The Proline Loop and Its Neighbours: Sixty-Odd Residues Against a DUF3846 Domain

Begin with a proline. It sits in a loop of the target, a DUF3846 domain-containing protein from Eubacteriales, and it offers a binder a rigid, nonpolar surface with no side-chain group for hydrogen bonding.

Target sequence: MSNENKIRILYVQPGKYPEERFVSNELHPLQQLVGGYMQAVYPWSKDKVALVCNDSGKVDGLPLNRYIEDYDVIAGNFFICGFSVEEFCSLTDKQFRYYEKLFRDPELFLPTPIGIMPMKCTPDQYKRLMQERNTANRGER

That proline is Pro113. Before it runs a strand with Leu108, Phe109, Leu110, Pro111 and Thr112; after it come Ile114 and a second strand with Met117, Pro118 and Met119. Alongside lies a helix that is far more polar, presenting Gln125, Arg128, Glu132 and Arg133, with Leu129 among them. The site is therefore a greasy centre with a charged edge. Every structure and every outcome described here is calculated; nothing has been measured at the bench.

The binder is a minibinder of 71 residues built from four helices.

Starting binder: MSLDEQIDELDENLEELPESTKEEFREQLTEHFGPEFGRELFEIFRDGVKRGDAAGAIREMMEVVQKYLDQ

Predicted complex (target, then binder):
């Protein structure tokens, strides 16, 4: 009798390397991962996976996480899972390794007048920049 | 739309940007990178606009940020 309703996912947070998680395949546990209502998108039509993120992450001002080519930037935590017969399911080993590599490096975003441009960094670089922003934004006099 | 296409559209639309939008951009850079580095990045953008090469300026800003991160 194993954990029948747990699925293997790739969990991706802003400023961090992705990590493996085993989570209950139920509405509430999955919503907790993204911090609200879920939105599932399918940017890779040749693969049976879903990207699941916060439905209102940008409107709610969640930190920008990763840019998804041919789709958009994702705000807040997201996860990648398998998708089969209209259900979320575990990633295979091959799928896990592929998306772990794809999302390996955290991203910073350069603002421009036409939008934001993703730039890869390490978690330490991300933390350093965020600390420098906080110090500068505390203001002077 | 591809990143290159978005950048190319910048040159076409830049003359229509209000001064308040440019000030908001300067503030975004300062908030993102701090006042000193943010100002440096904004100056790169401004100088590129003066040369008629906003697209090149954006690419240069990305290179400068990358070098900063690699230190």
């Amino acid at each position: 009798m194993s954990n029948e309703n747990k699925i293997r996912i790739l969990y991706v947070q802003p400023g961090k390397y992705p990590e493996e998680r085993f989570v209950s395949n139920e509405l509430h546990p999955l919503q907790q991962l993204v911090g609200g209502y879920m939105q599932a998108v399918y940017p890779w039509s040749k693969d049976k996976v879903a990207l699941v993120c916060n439905d209102s992450g940008k409107v709610d001002g969640l930190p920008l996480n990763r840019y998804i080519e041919d789709y958009d930037v994702i705000a807040g935590n997201f996860f990648i899972c398998g998708f089969s017969v209209e259900e979320f399911c575990s990633l295979t080993d091959k799928q896990f390794r592929y998306y772990e590599k794809l999302f390996r490096d955290p991203e910073l975003f350069l603002p421009t007048p036409i939008g934001i441009m993703p730039m890869k960094c390490t978690p330490d670089q991300y933390k350093r920049l965020m600390q420098e922003r906080n110090t500068a934004n505390r203001g002077e006099r | 739309m591809s990143l290159d296409e978005q950048i190319d559209e910048l040159d076409e639309n830049l003359e229509e940007l209000p001064e308040s939008t440019k000030e908001e951009f300067r503030e975004q850079l300062t908030e993102h990178f701090g006042p000193e580095f943010g100002r440096e990045l904004f100056e790169i953008f401004r100088d590129g606009v003066k040369r008629g090469d906003a697209a090149g300026a954006i690419r240069e800003m990305m290179e400068v940020v990358q070098k900063y991160l690699d230190q």

In the starting model, binder Phe25 and Phe45 pack on Pro113, Phe33 on Leu110 and Leu129, and Met62 on Leu110, Met117 and Met119. Near the end of helix 4, Leu69 reaches Leu108 and Gln125. Each trial below alters two binder residues in the best design so far, called the parent. A pair that improves the prediction is carried forward; otherwise the parent stays as it is.

Trial 1 makes the substitutions p.Leu3Val and p.Gln6Met, both in helix 1. Leu3 packs on the target's Met117, while Gln6 only comes near Ile114. With the pair in place, the modelled interface improves, and both substitutions are carried forward. Val3 now packs on Pro118 and Met6 takes up Met117; elsewhere, Leu17 gains Pro113 and Asp70 gains a hydrogen bond to Gln125. A likely reason is that a nonpolar side chain at position 6 suits Met117 better than a polar amide, though the trial does not separate the two changes.

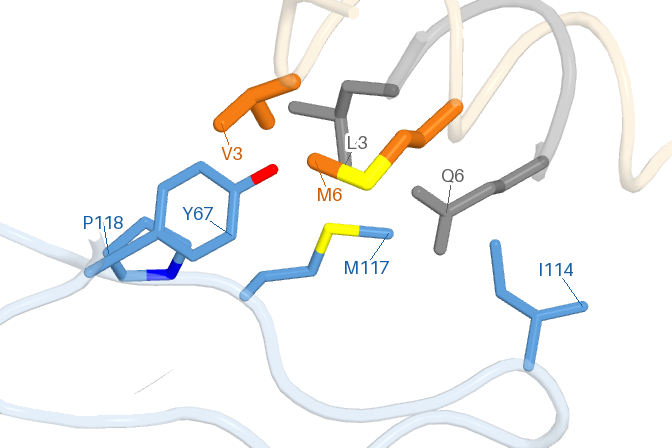
Close-up of p.Gln6Met and p.Leu3Val near target residues Tyr67, Ile114, Met117 and Pro118, with the old side chains gray, the new ones orange and the target's residues blue. Dashes in these pictures mark polar contacts in a single prediction; only those that persist from model to model count as bonds in the text.

Trial 2 pairs p.Phe45His in helix 3 with p.Leu69Asn in helix 4. Phe45 packs on Pro113; Leu69 packs on Leu108 and Gln125, and its backbone also hydrogen-bonds to Gln125. Computed binding goes down by a wide margin, and the parent is kept. The model no longer places the binder with confidence, so there are no new contacts to read. Both substitutions put polar groups where nonpolar ones were, which may be the trouble, but the share of each is unknown.

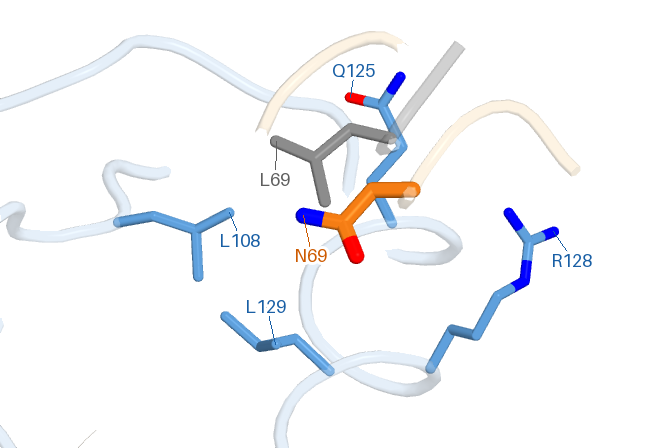
Close-up of p.Leu69Asn with target residues Leu108, Gln125, Arg128 and Leu129.

Trial 3 brings in p.Pro35Leu at helix 3 and p.Val65Trp in helix 4. Pro35 is merely near Ala136, and Val65 packs on Met119. The variant is predicted to impair binding, and the parent stands. Yet Trp65 touches more of the target than valine did: Leu108, Phe109, Leu110, Met119 and Leu129. Leu35 finds no lasting contact, and Phe33 loses Leu129. Perhaps the bulk of tryptophan crowds out Phe33; the contact list alone does not settle it.

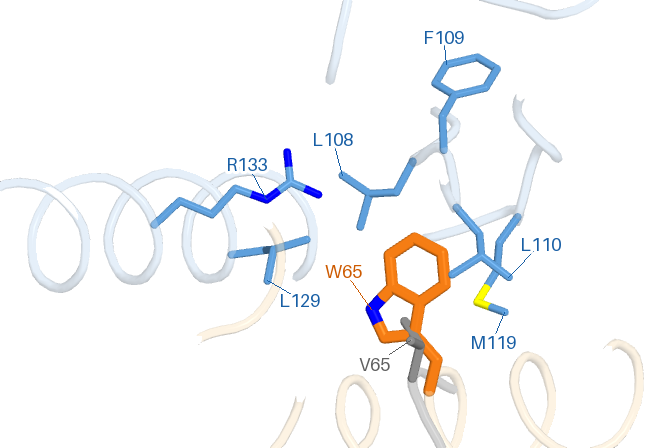
Close-up of p.Val65Trp with target residues Leu108, Phe109, Leu110, Met119, Leu129 and Arg133.

Trial 4 returns to helix 1 with p.Met6His and p.Ile7Pro. In the parent, both Met6 and Ile7 pack on Met117. The modelled interaction gets weaker, and neither substitution is kept. His6 and Pro7 both lack steady contact with the target, while Met1 turns to Ile116 and Val3 to Tyr67. The loss of two nonpolar partners for Met117 probably matters, and those new contacts do not seem to make up for it.

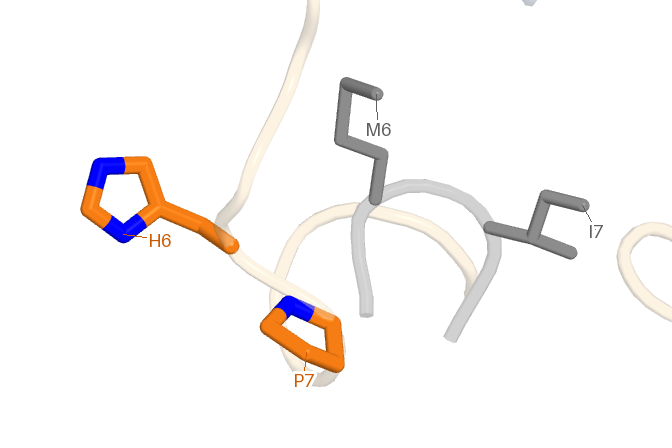
Close-up of p.Met6His and p.Ile7Pro, with the old binder laid onto the new pose and no target residue close enough to be drawn.

Trial 5 joins p.Ile58Asn to p.Leu69Tyr, both in helix 4. Ile58 packs on Thr112; Leu69 still packs on Leu108 and Gln125 and makes its backbone hydrogen bond to Gln125. The variant scores far below the parent in the computed ranking and is dropped. Again no trustworthy placement emerges. Asparagine gives up the nonpolar surface of isoleucine, and tyrosine is larger than leucine; either could contribute.

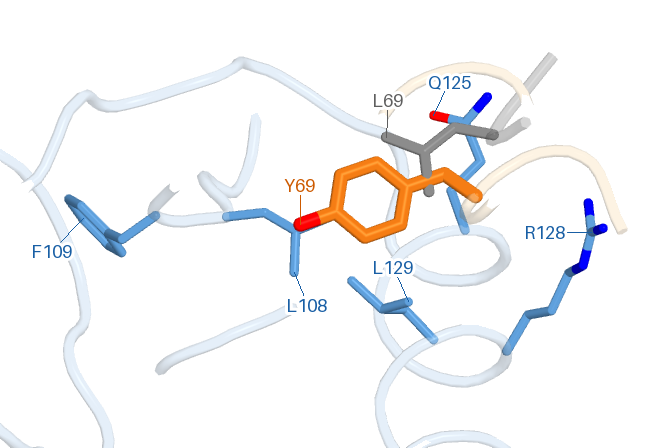
Close-up of p.Leu69Tyr, laid onto the earlier design's pose, with target residues Leu108, Phe109, Gln125, Arg128 and Leu129.

Trial 6 combines p.Leu14Ile in helix 1 with p.Gln66Lys in helix 4. Leu14 has no steady contact, and Gln66 lies close to Met119 and Lys120 without really engaging them. Together they are predicted to improve binding, and both join the parent. Lys66 packs on Met119, and Ile14 comes near Pro113. Met1 gains a backbone hydrogen bond to Tyr67, His32 packs on Arg133, and Leu69 trades Leu108 for Arg128. The long hydrocarbon part of lysine plausibly suits Met119, even with Lys120 nearby.

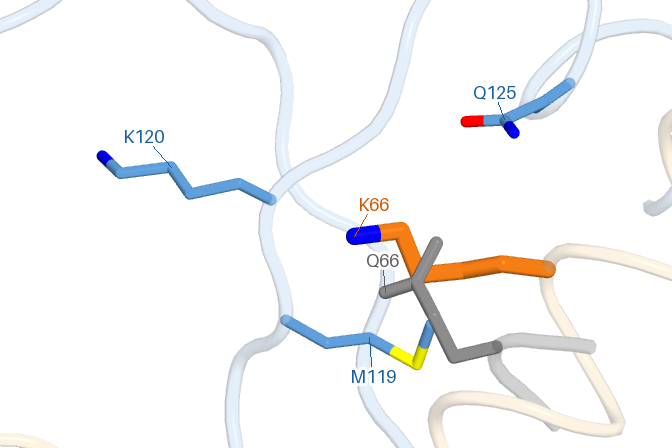
Close-up of p.Gln66Lys with target residues Met119, Lys120 and Gln125.

Trial 7 tests p.Phe33Val, in helix 2, and p.Gly34Lys, in the loop that follows. Phe33 packs on Leu110 and Leu129; Gly34 is only near Ala136. Computed binding drops sharply, and the parent is unchanged. The binder's position becomes uncertain in the model. Valine is smaller than phenylalanine and has no aromatic ring, so it may fill the space between the leucines poorly, but the lysine could also be at fault.

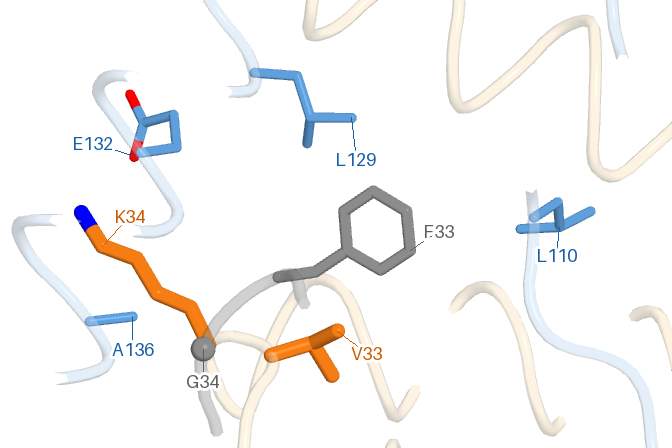
Close-up of p.Gly34Lys and p.Phe33Val, laid onto the earlier design's pose, with target residues Leu110, Leu129, Glu132 and Ala136.

Trial 8 introduces two arginines, p.Asn13Arg in helix 1 and p.Met62Arg in helix 4. Asn13 is just within reach of Ile114, whereas Met62 packs on Leu110 and Met119. The modelled interaction gets stronger, and both arginines are carried forward. Arg13 packs on Ile114. Arg62 keeps Met119 and adds a side-chain hydrogen bond to the backbone of Pro118, although Val65 loses Met119. Arginine is long and polar at its tip, which may let it serve both greasy and polar partners here.

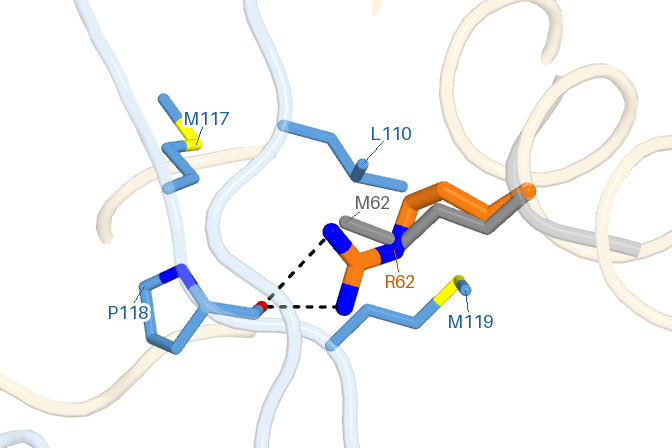
Close-up of p.Met62Arg with target residues Leu110, Met117, Pro118 and Met119.

Trial 9 applies p.Val3Leu, restoring the starting residue, together with p.Glu9Ala; both lie in helix 1. Val3 packs on Pro118, and Glu9 has no steady contact. The modelled interface deteriorates badly, so Val3 and Glu9 remain. Leu3 holds Pro118 and adds Met117, while Ala9 still touches nothing. Met6 loses Met117 and Leu17 loses Ile114, but Ile7 gains Met117 and Val65 gains Met119. These exchanges do not explain so large a fall.

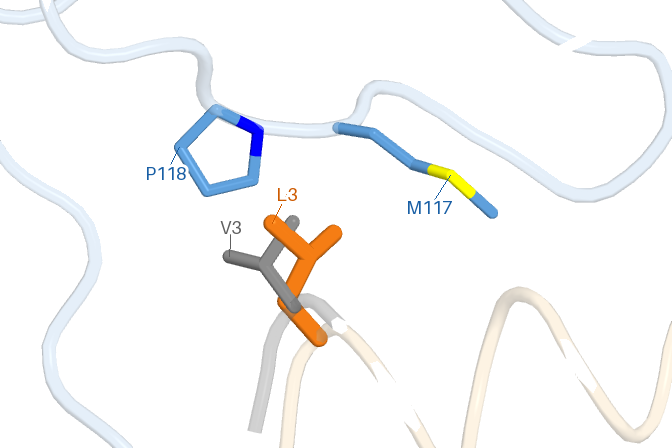
Close-up of p.Val3Leu with target residues Met117 and Pro118.

Trial 10 moves away from the contact surface with p.Asp11Asn in helix 1 and p.Thr30Ile in helix 2. Neither original residue has a steady contact with the target. Computed binding stays about level, and the parent is retained. Asn11 and Ile30 do not reach the target either, which fits the flat result.

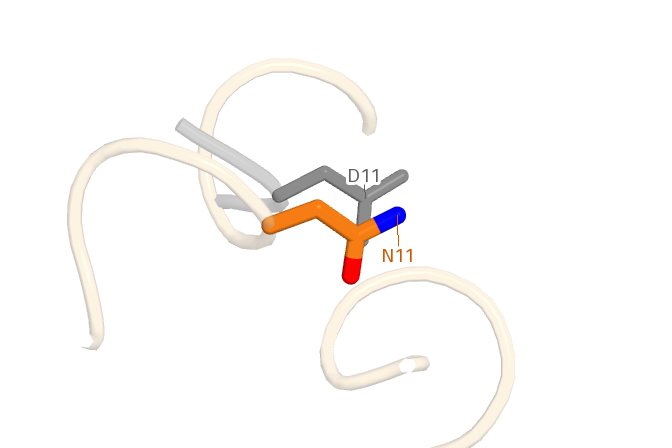
Close-up of p.Asp11Asn, with no target residue close enough to be drawn.

Trial 11 sets p.Glu15Asp in helix 1 beside p.His32Met in helix 2. Glu15 makes no steady contact; His32 packs on Pro111 and Arg133. Computed binding goes up, and the pair enters the parent. Met32 keeps both partners and adds Leu129, Asp15 remains without contact, and Ile14 loses Pro113. A nonpolar methionine probably suits Pro111 and Leu129 better than histidine does, though the pair was not split.

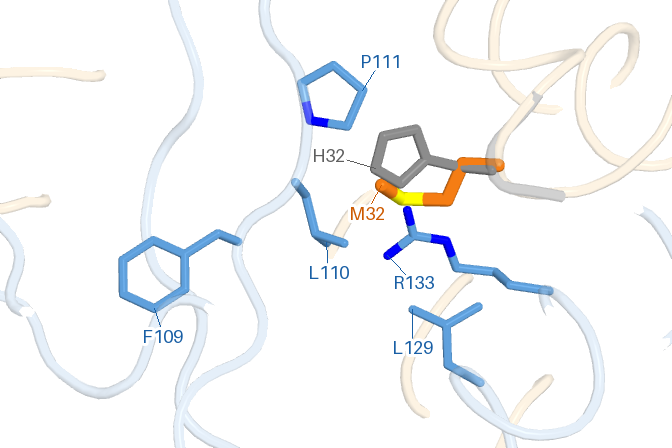
Close-up of p.His32Met with target residues Phe109, Leu110, Pro111, Leu129 and Arg133.

Trial 12 places acids at two contact positions, p.Met6Asp in helix 1 and p.Tyr68Glu in helix 4. Met6 packs on Tyr67 and Met117; Tyr68 packs on Glu132 and hydrogen-bonds to it. The pair is predicted to impair binding severely, and it is not kept. Asp6 merely approaches Ile114, and Glu68 brings a second negative charge close to Glu132, though its backbone hydrogen-bonds to Arg128. Leu10 and Leu17 also lose Pro113, and Arg13 loses Ile114, while Val3, Ile58 and Arg62 gain Met117. Repulsion between the two acids is a reasonable part of the explanation.

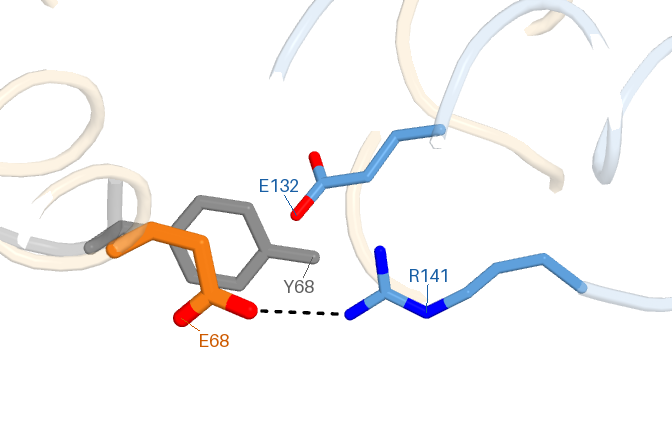
Close-up of p.Tyr68Glu with target residues Glu132 and Arg141.

Trial 13 works around the proline loop with p.Leu17Lys, in the loop after helix 1, and p.Phe25Met, in helix 2. Leu17 packs on Pro113 and Ile114, and Phe25 on Pro111, Thr112 and Pro113. The variant scores below the parent in the computed ranking and goes no further. Lys17 and Met25 touch exactly the same target residues as before, so those contacts cannot explain the loss. Ile14, Thr21 and Leu29 even gain proline contacts, but Leu10 loses Pro113, Met32 loses Pro111, and Arg62 loses its hydrogen bond to Pro118, which may weigh more.

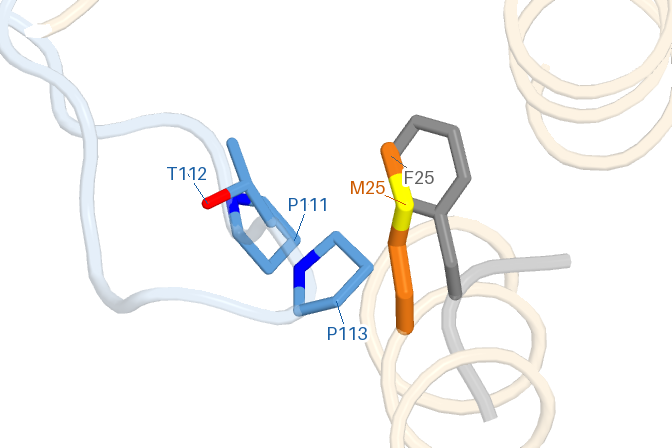
Close-up of p.Phe25Met with target residues Pro111, Thr112 and Pro113.

Trial 14 couples p.Phe45Met in helix 3 with p.Arg62Glu in helix 4. Phe45 packs on Pro113; Arg62 packs on Met119 and hydrogen-bonds to the backbone of Pro118. The modelled interaction gets weaker, and the parent holds. Met45 still packs on Pro113 and Glu62 on Met119, but the hydrogen bond to Pro118 is gone. Val3, Ile14 and Leu29 each gain a contact. Reversing the charge at position 62 is a plausible cause, with a possible share from the lost aromatic ring.

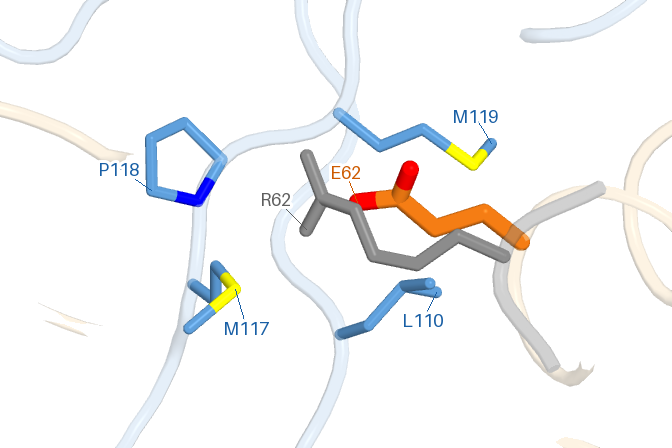
Close-up of p.Arg62Glu with target residues Leu110, Met117, Pro118 and Met119.

Trial 15 shortens one side chain and replaces another, through p.Leu17Ala in the loop after helix 1 and p.Phe33Pro in helix 2. Leu17 packs on Pro113 and Ile114, and Phe33 on Leu129. The modelled interface deteriorates by a large margin, and both original residues stay. No dependable pose remains. Alanine and proline are each smaller than what they replace, so lost nonpolar surface is a fair guess, with no way to divide the blame.

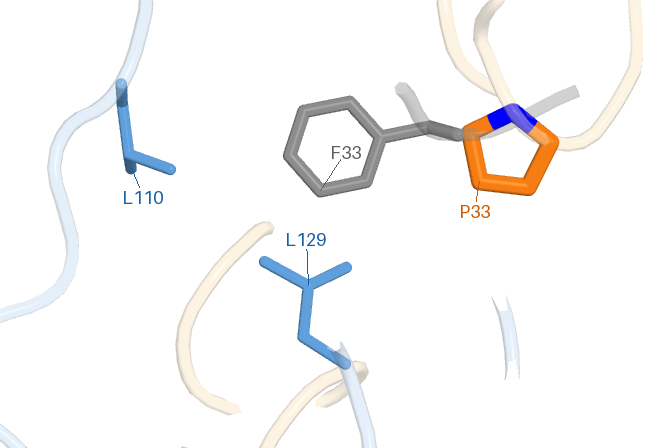
Close-up of p.Phe33Pro, laid onto the earlier design's pose, with target residues Leu110 and Leu129.

Trial 16 makes a modest change, p.Phe33Tyr in helix 2, alongside p.Gln71Leu at the end of the chain. Phe33 packs on Leu129, and the backbone of Gln71 hydrogen-bonds to Arg128. Computed binding falls far below the parent's, and the pair is set aside. Tyr33 keeps Leu129 and even adds a side-chain hydrogen bond to the backbone of Phe109; Leu71 packs on Gln125 but no longer bonds to Arg128. Met32 swaps Leu129 and Arg133 for Phe109, Ile7 and Leu29 gain contacts, and Arg62 loses its bond to Pro118. The losses may outweigh the gains, but the contacts leave the size of the drop unexplained.

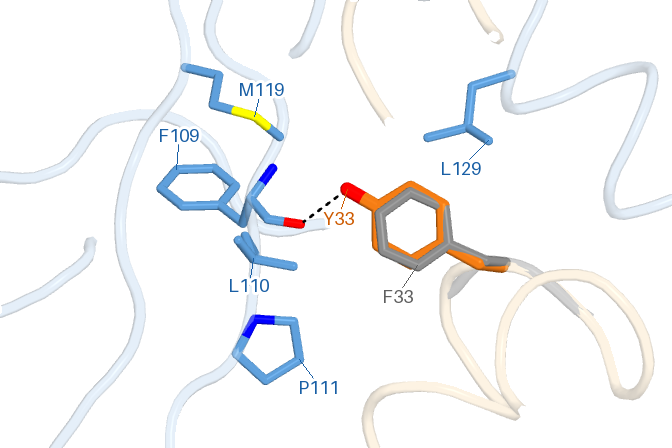
Close-up of p.Phe33Tyr, with the old binder laid onto the new pose, and target residues Phe109, Leu110, Pro111, Met119 and Leu129.

The best design overall is the parent set in trial 11. It carries Val3, Met6, Arg13, Ile14, Asp15, Met32, Arg62 and Lys66, and its computed binding is far better than that of the starting binder.

Best design: MSVDEMIDELDERIDELPESTKEEFREQLTEMFGPEFGRELFEIFRDGVKRGDAAGAIREMREVVKKYLDQ

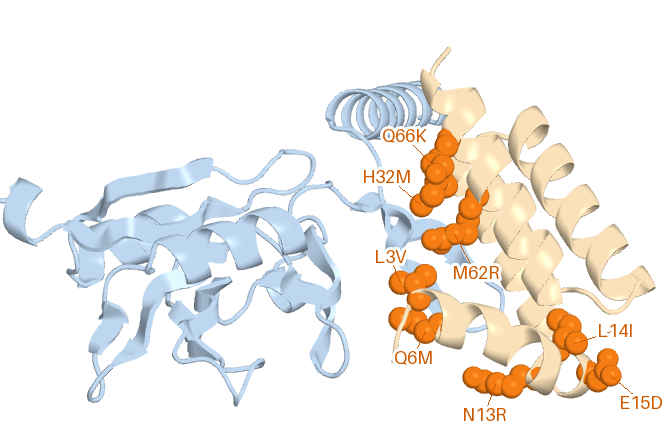
The whole final complex, with the target pale blue, the binder pale orange and the side chains that differ from the start shown as orange spheres.

What does this target want from a binder? The predictions favor nonpolar side chains over its greasy centre. Leu17, Phe25 and Phe45 cover Pro113, and no replacement tried at these positions helps, even where the contact survives. Met6 serves Tyr67 and Met117; histidine and aspartate there both accompany losses. Met32 suits Pro111 and Leu129. Phe33 looks especially demanding, since valine, proline and tyrosine all come with large drops, and Leu69 fares likewise with asparagine and tyrosine. Every one of these changes came with a partner, however, so the lessons are strong hints rather than isolated effects.

Around the greasy centre, long side chains with a positive tip appear useful: Arg62 against Met119 and the backbone of Pro118, and Lys66 against Met119. Near Glu132, the predictions favor the neutral Tyr68 and advise against adding an acid. They also caution against judging by contact count, because Trp65 touches more of the target than Val65 and still accompanies a weaker prediction.